# Antibody variants against a Bacillaceae DUF2507 domain-containing protein

Target: MVSTKLLKIDDLKQLHASGAGYDMIRYIGLPDILGKERDTMLYFMGKSLARKFEIETLEDIYSIFSILGWGRLELVKEKKKQLTFHLLDDSIVLRLKGPLDVDFRLEAGFLAEAVQRITERECECQEEIHKRIHQVKFDCFYIE

Starting antibody Fv, numbered sequentially along each chain: VH: QITLKESGPTLVKPTQTLTLTCTFSGFKMVLKNERLSWIRQPPGKALEWLASIKYNDKKFYNPSLKSRLTVTKDTSKNQVVLTMTNMDPVDTATYYCARRAGRSYRYWGQGTLVTVSS VL: DIQMTQSPSSLSTSVGDRVTITCRASQDIKKRLAWYQQKPGKAPKLLIYDATSLQSGVASRFSGSGSGTDFTFTISSLQPEDVATYFCQQSYSDSVTFGQGTKLEIK

The predicted pose of the binder on its target:
Amino acid sequence: MVSTKLLKIDDLKQLHASGAGYDMIRYIGLPDILGKERDTMLYFMGKSLARKFEIETLEDIYSIFSILGWGRLELVKEKKKQLTFHLLDDSIVLRLKGPLDVDFRLEAGFLAEAVQRITERECECQEEIHKRIHQVKFDCFYIE
Amino acid sequence: QITLKESGPTLVKPTQTLTLTCTFSGFKMVLKNERLSWIRQPPGKALEWLASIKYNDKKFYNPSLKSRLTVTKDTSKNQVVLTMTNMDPVDTATYYCARRAGRSYRYWGQGTLVTVSS
Amino acid sequence: DIQMTQSPSSLSTSVGDRVTITCRASQDIKKRLAWYQQKPGKAPKLLIYDATSLQSGVASRFSGSGSGTDFTFTISSLQPEDVATYFCQQSYSDSVTFGQGTKLEIK
């Protein structure tokens, strides 16, 4: 169901869910339903989720990632045509070491839309999993 | 990696003008709600915000010090420059360059101690 | 100009103890408050932003609470490496102000 009401970060802070319950839905259930188009569909779902929040700053993006259990996001490089973020957290380490085939397509789509909102520049985001150091890199590229 | 480094004189005589340079890397000052700021700390005392500058050259100054402060940027050199006139011994402090991410300072230089003494 | 008043100005306690530091703003600043740790000779390090949110790379024993004018910073179980000075900072106005700091020591 599509909601037109913006979500407040503070309204979400009291919500709790099991980590295993989230992981089962996010990494098994949802991709199974989406099928062959999962990577594209998850990316657009991420963008749709970002539109439900009031996002004005990078700090807002970091707060949402933390509250939604996506990990702790950090901007590490800012170039004229791109932003680079690292995603770190104990949950990321556990997910990358664990038995599930995880992806970060949803988070990439969210980040692309969120960055577009705060910069007013159209962008797309690409993720890269660095398994050796248990880190995810996001590169958001401006389209000009 | 986002980094910031302050440079400039470590000793200044009273009445002289202090010029400090913040050289940064890993960012280009293109995000509209981000600010690069100068913050000082006298020995053993609280932090005091001095000035900030945005990518679009909008500038903000501590009202109590505004007449003495100028902040400028040169994005081609990845630099922001603070100028503070009519230095006095009470201005002895460590001067920091810091990047404000939204509302909080997430990236700080190591600071440079400036002593104002005869 | 928004004044930030911290309490206490200094605190000496034992490893494993719960530490509480308060910060009061002279007017309603919503949740636009941050907490910093500063060790001697070092720049401040952001610990908490938006009053309650934990910065990346910060241990979970640190926490913040409050809104409006009254804010609290807590270390649930003090560790030796937590010896430092702690500052609050408001960013509600364009004229940023900091608390005077709380010096934390181990007995």
């Amino acid at each position: 169901m599509v909601s037109t009401k913006l979500l407040k970060i503070d309204d979400l802070k009291q919500l709790h869910a099991s980590g295993a319950g989230y992981d089962m839905i996010r990494y098994i259930g949802l991709p199974d339903i989406l099928g062959k188009e999962r990577d594209t569909m998850l990316y657009f779902m991420g963008k749709s989720l970002a539109r439900k929040f009031e996002i004005e700053t990078l700090e807002d993006i970091y707060s949402i990632f933390s509250i939604l259990g996506w990990g702790r996001l950090e901007l590490v490089k800012e170039k004229k045509k791109q932003l680079t973020f690292h995603l770190l957290d104990d949950s990321i380490v556990l997910r990358l070491k664990g038995p599930l085939d995880v992806d970060f397509r949803l988070e990439a789509g969210f980040l692309a839309e969120a960055v577009q909102r705060i910069t007013e520049r159209e962008c797309e985001c690409q993720e890269e999993i660095h398994k050796r150091i248990h880190q995810v890199k996001f590169d958001c590229f401006y389209i000009e | 990696q986002i980094t910031l480094k302050e440079s400039g004189p470590t000793l200044v005589k009273p009445t002289q003008t202090l010029t400090l340079t913040c050289t940064f890397s890993g960012f280009k000052m293109v995000l509209k709600n981000e600010r690069l700021s100068w913050i000082r700390q006298p020995p053993g005392k609280a932090l005091e915000w001095l000035a900030s500058i945005k990518y679009n050259d909008k500038k903000f100054y501590n009202p109590s010090l505004k007449s003495r402060l100028t902040v400028t940027k040169d994005t081609s050199k990845n630099q922001v420059v603070l100028t503070m006139t009519n230095m006095d011994p009470v201005d002895t402090a460590t001067y920091y360059c810091a990047r404000r991410a939204g509302r909080s300072y997430r990236y700080w230089g190591q600071g440079t101690l400036v002593t104002v003494s005869s | 100009d928004i004044q930030m008043t911290q309490s206490p100005s200094s605190l000496s306690t034992s490893v494993g103890d719960r530490v509480t530091i308060t910060c009061r703003a002279s007017q309603d600043i919503k949740k636009r408050l941050a907490w910093y740790q500063q060790k001697p000779g070092k720049a401040p390090k952001l610990l908490i932003y938006d009053a309650t949110s934990l910065q990346s790379g910060v241990a979970s024993r640190f926490s913040g609470s409050g809104s409006g004018t009254d804010f609290t910073f807590t270390i649930s179980s003090l560790q030796p490496e937590d010896v430092a000075t702690y500052f609050c900072q408001q960013s509600y106005s364009d004229s940023v102000t900091f608390g005077q700091g709380t010096k934390l020591e181990i007995k």

All structures and outcomes here are computed predictions rather than measurements, and real binding may differ.

## Round 1: light S53D

What does S to D at light position 53 do?

Result: The variant is predicted to bind worse than the starting design, which remains the template. In CDR-L2, S53 only grazes target S63. The variant has no reliable pose, but added negative charge may suit this acidic surface poorly.

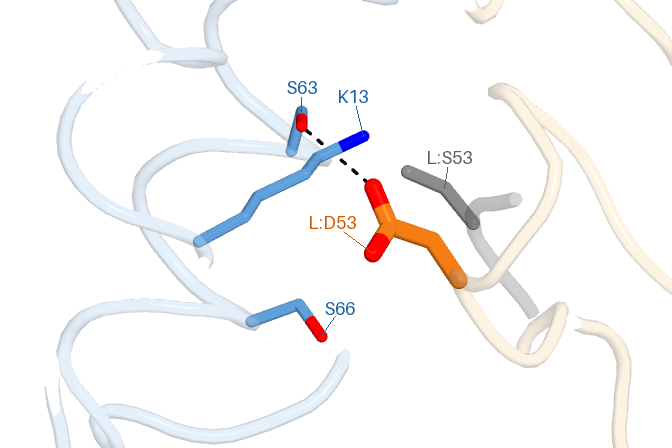
Light S53D (old side chain gray, new orange) with target K13, S63 and S66 (blue). Only one of the repeated predictions is pictured each time, with dashes for its possible hydrogen bonds; the description keeps to bonds found in a majority of the models.

## Round 2: heavy F27H

How does F to H at heavy position 27 fare?

Result: It scores below the template. F27, in CDR-H1, rests against target E78. The smaller, more polar histidine may pack less well, though its placement is uncertain.

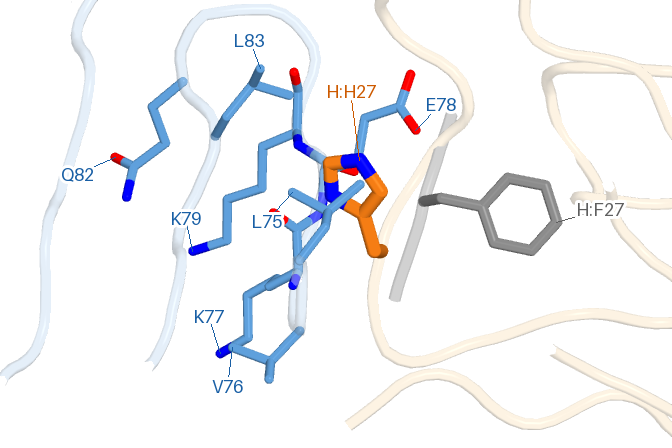
Heavy F27H overlaid on the template's pose, with target L75, E78 and K79.

## Round 3: heavy R99Y

What follows from R to Y at heavy position 99?

Result: The predicted effect is negative. R99, in CDR-H3, forms a salt bridge with target E78. Neutral tyrosine cannot pair charges, a plausible cause, although the model settles on no pose.

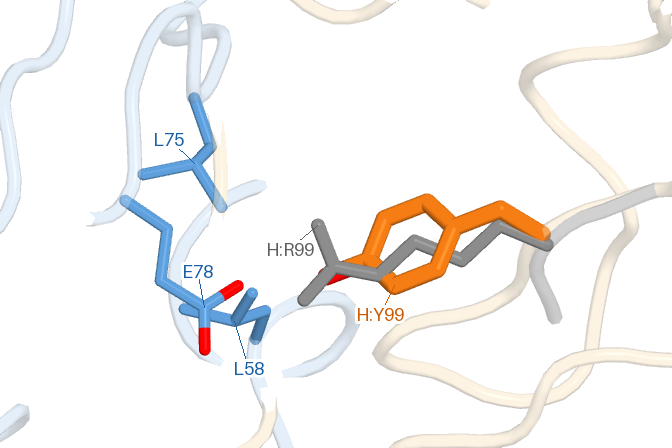
Heavy R99Y overlaid on the template's pose, with target L58, L75 and E78.

## Round 4: heavy L31F, light Y49T

What if L to F at heavy position 31 accompanies Y to T at light position 49?

Result: This pair is expected to be a far weaker binder. Heavy L31, in CDR-H1, touches target L58 and E78, while light framework Y49 lies against target E59, Y62 and S63. The variant cannot be placed confidently, and this round alone cannot separate the mutations.

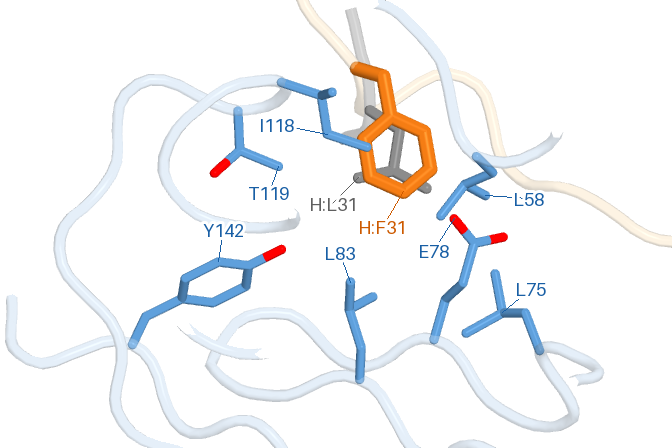
Heavy L31F with target L58, L75, E78 and L83.

## Round 5: light Y49N

How does Y to N at light position 49 compare?

Result: It scores far below the template. No dependable pose emerges, but asparagine is probably too small to replace the ring's packing across target E59, Y62 and S63. Threonine would share that shortcoming.

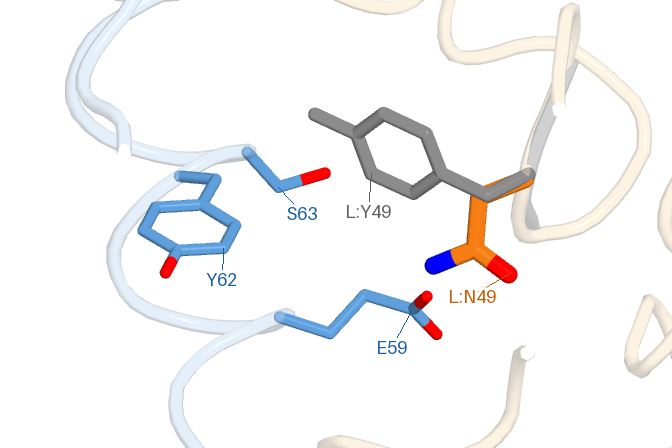
Light Y49N overlaid on the template's pose, with target E59, Y62 and S63.

## Round 6: heavy L31F

What does L to F at heavy position 31 do alone?

Result: It is predicted to bind better and becomes the template. The residue loses its backbone hydrogen bond to target E78, but still touches L58 and E78 and now reaches L75, L83, I118 and T119. The larger ring seems to fill a mostly hydrophobic pocket. Elsewhere, light D50 and S56 gain contacts while heavy I2 and V30 lose some packing. This points to light Y49T as the problem in round 4.

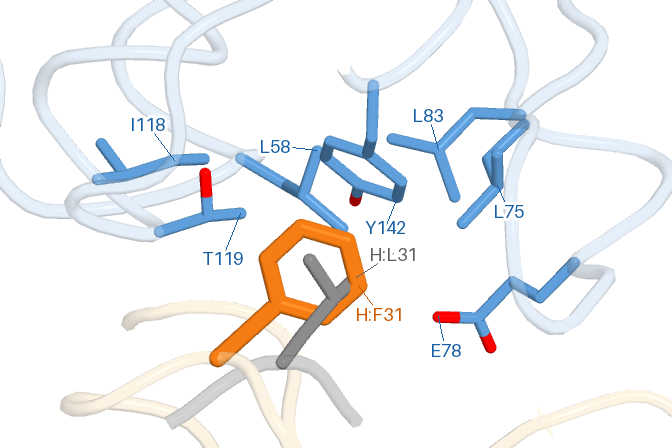
Heavy L31F with target L58, L75, L83, I118 and T119.

## Round 7: heavy R103Y, light L54R

What about R to Y at heavy position 103 with L to R at light position 54?

Result: The variant is less likely to bind, by the model. Heavy position 103 keeps its backbone hydrogen bond to target E59 but loses salt bridges to E59 and D60. Light R54 gains a backbone hydrogen bond to target R72 but brings like charges together, and light Q55 and V58 lose their bonds to R72. Either mutation could be responsible.

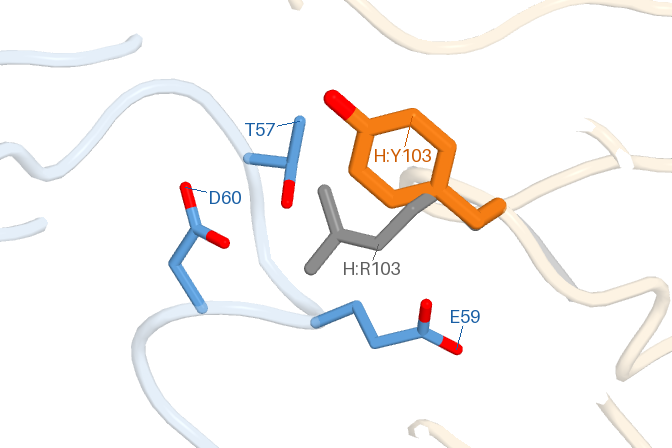
Heavy R103Y with target T57, E59 and D60.

## Round 8: heavy G102H

What happens with G to H at heavy position 102?

Result: Predicted binding is much worse. This CDR-H3 glycine just brushes target T57 and E59. Histidine may crowd them or distort the loop, though no trustworthy pose shows which.

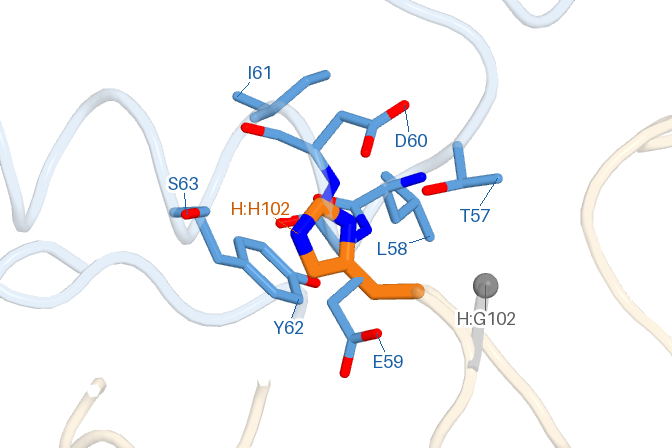
Heavy G102H overlaid on the template's pose, with target T57, L58 and E59.

## Round 9: heavy R106W, light Y49N

How does R to W at heavy position 106 fare alongside Y to N at light position 49?

Result: The pair scores far below the template, with no reliable pose. Heavy R106, in CDR-H3, pairs with target E59 and touches Y62, while light Y49 adds packing and a hydrogen bond to the Y62 backbone. Y49N was already very costly alone, so tryptophan's effect is unknown.

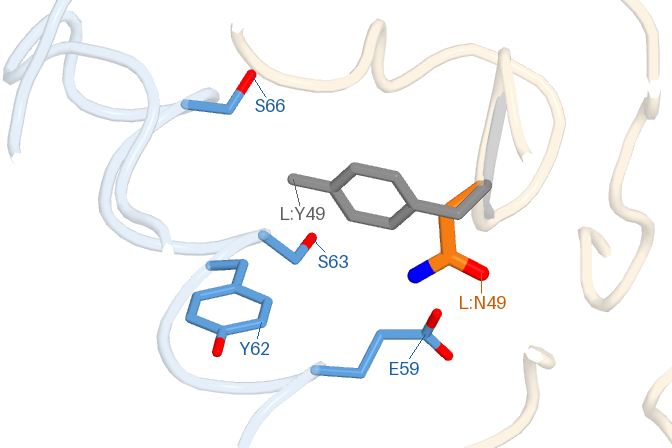
Light Y49N overlaid on the template's pose, with target E59, Y62, S63 and S66.

## Round 10: heavy N33S

What does N to S at heavy position 33 do?

Result: A far weaker binder is expected. N33, in CDR-H1, hydrogen bonds to the backbone of target E56. Serine may be too short to reach, although the variant's pose is unresolved.

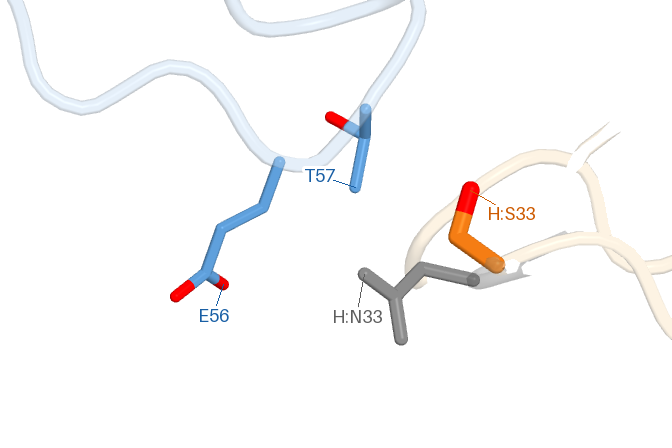
Heavy N33S with target E56 and T57.

## Round 11: heavy N33D

And N to D at heavy position 33?

Result: The predicted effect is strongly negative, again without a clear pose. Aspartate matches asparagine's size but cannot donate a hydrogen bond, and it brings negative charge near target E56. Both reach and a donor seem to matter.

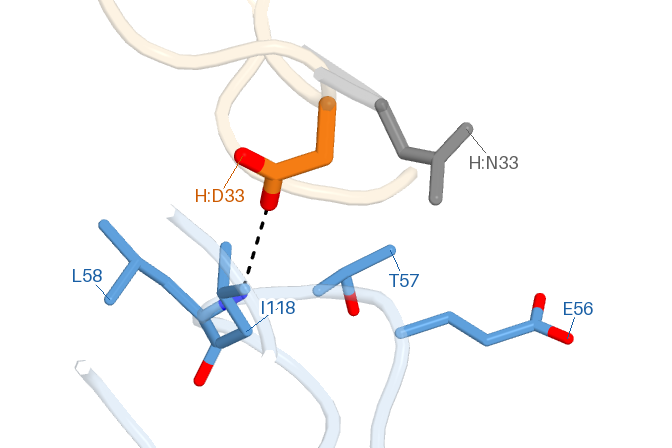
Heavy N33D with target E56, T57, L58 and I118.

## Round 12: heavy A101Y, heavy R106Y

What comes of A to Y at heavy position 101 with R to Y at heavy position 106?

Result: The pair scores above the template, and both mutations are carried forward. A101 hardly reaches target E59, whereas Y101 lies against L58, L75 and E78 and hydrogen bonds to E78. Y106 trades the salt bridge with target E59 for a hydrogen bond and loses contact with Y62.

Heavy K32 also switches its salt bridge from target E120 to E56, while heavy F31 and S104 lose contacts with E78 and E59, respectively. The new ring packing may outweigh the losses, but neither mutation is tested alone.

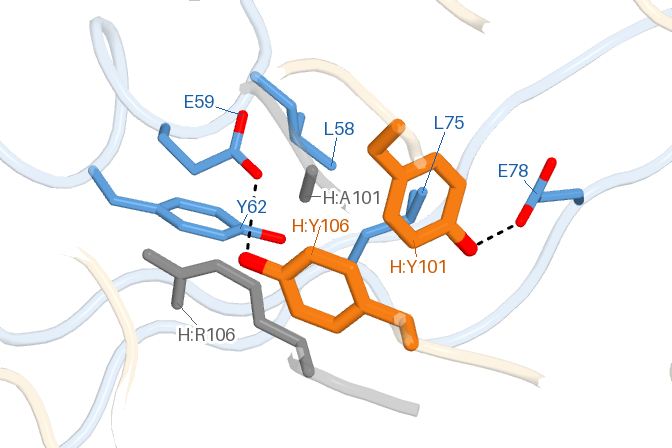
Heavy A101Y and R106Y with target L58, E59, Y62, L75 and E78.

## Round 13: heavy G102S, light K31N

What if G to S at heavy position 102 joins K to N at light position 31?

Result: By the model, the variant is far less likely to bind, and its placement is uncertain. Replacing light K31 should ease repulsion from target K13, so suspicion falls on losing the glycine beside target T57 and E59. That fits round 8, though serine's effect is not isolated.

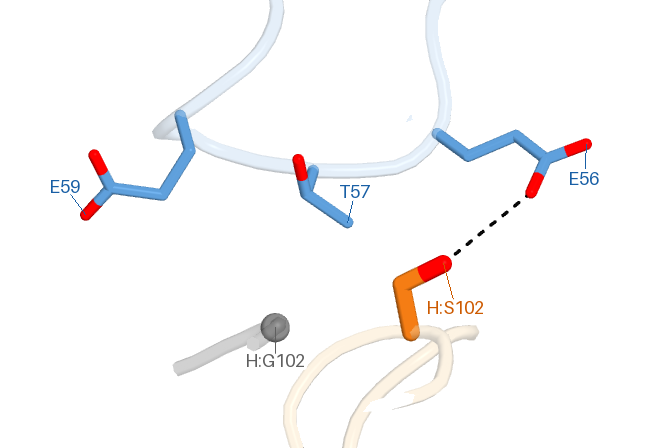
Heavy G102S with target E56, T57 and E59.

## Round 14: heavy Y55R

How does Y to R at heavy position 55 compare?

Result: It is expected to be a stronger binder and becomes the template. In CDR-H2, Y55 hydrogen bonds to target E120. Arginine forms a salt bridge there and also bonds to the T119 backbone, so both charge and reach probably help.

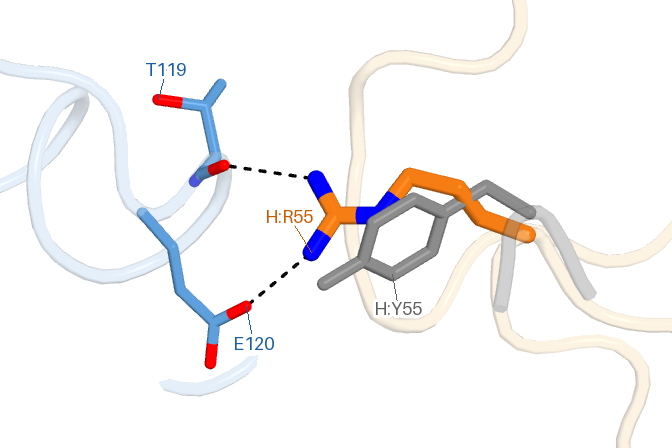
Heavy Y55R with target T119 and E120.

## Heavy L31F, Y55R, A101Y and R106Y together

The best design carries these four mutations and is predicted to bind far better than the start, with a confidently modelled interface.

Final design: VH: QITLKESGPTLVKPTQTLTLTCTFSGFKMVFKNERLSWIRQPPGKALEWLASIKRNDKKFYNPSLKSRLTVTKDTSKNQVVLTMTNMDPVDTATYYCARRYGRSYYYWGQGTLVTVSS VL: DIQMTQSPSSLSTSVGDRVTITCRASQDIKKRLAWYQQKPGKAPKLLIYDATSLQSGVASRFSGSGSGTDFTFTISSLQPEDVATYFCQQSYSDSVTFGQGTKLEIK

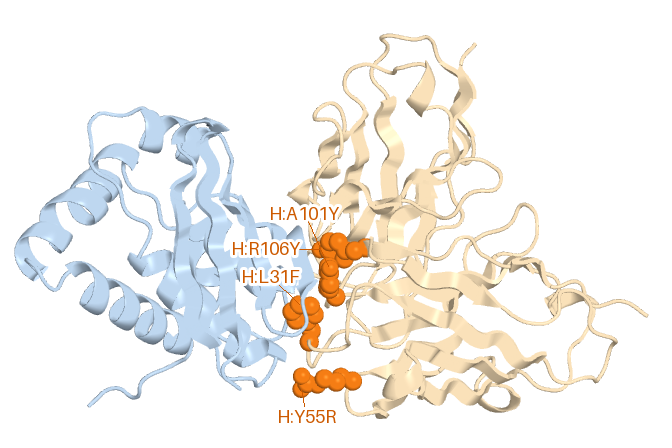
The final complex, with the target pale blue, the binder pale orange and the mutated side chains as orange spheres.

## What the predictions favor

The heavy chain carries most of the interface. The predictions favor aromatic rings at the target's hydrophobic patch: heavy F31 against L75, L83 and I118, and heavy Y101 against L58 and L75. Y101 is supported only together with heavy Y106, which bonds to target E59.

Around that patch, they favor positive side chains facing the target's acids: heavy R55 at E120, R99 at E78 and, less certainly, R103 at D60. They also favor keeping the amide of heavy N33, glycine at heavy 102 and the broad ring of light Y49.

They disfavor shrinking light Y49, replacing heavy N33 with serine or aspartate, adding bulk at heavy 102, swapping heavy F27 for histidine, removing the charge of heavy R99, and placing an acid at light 53.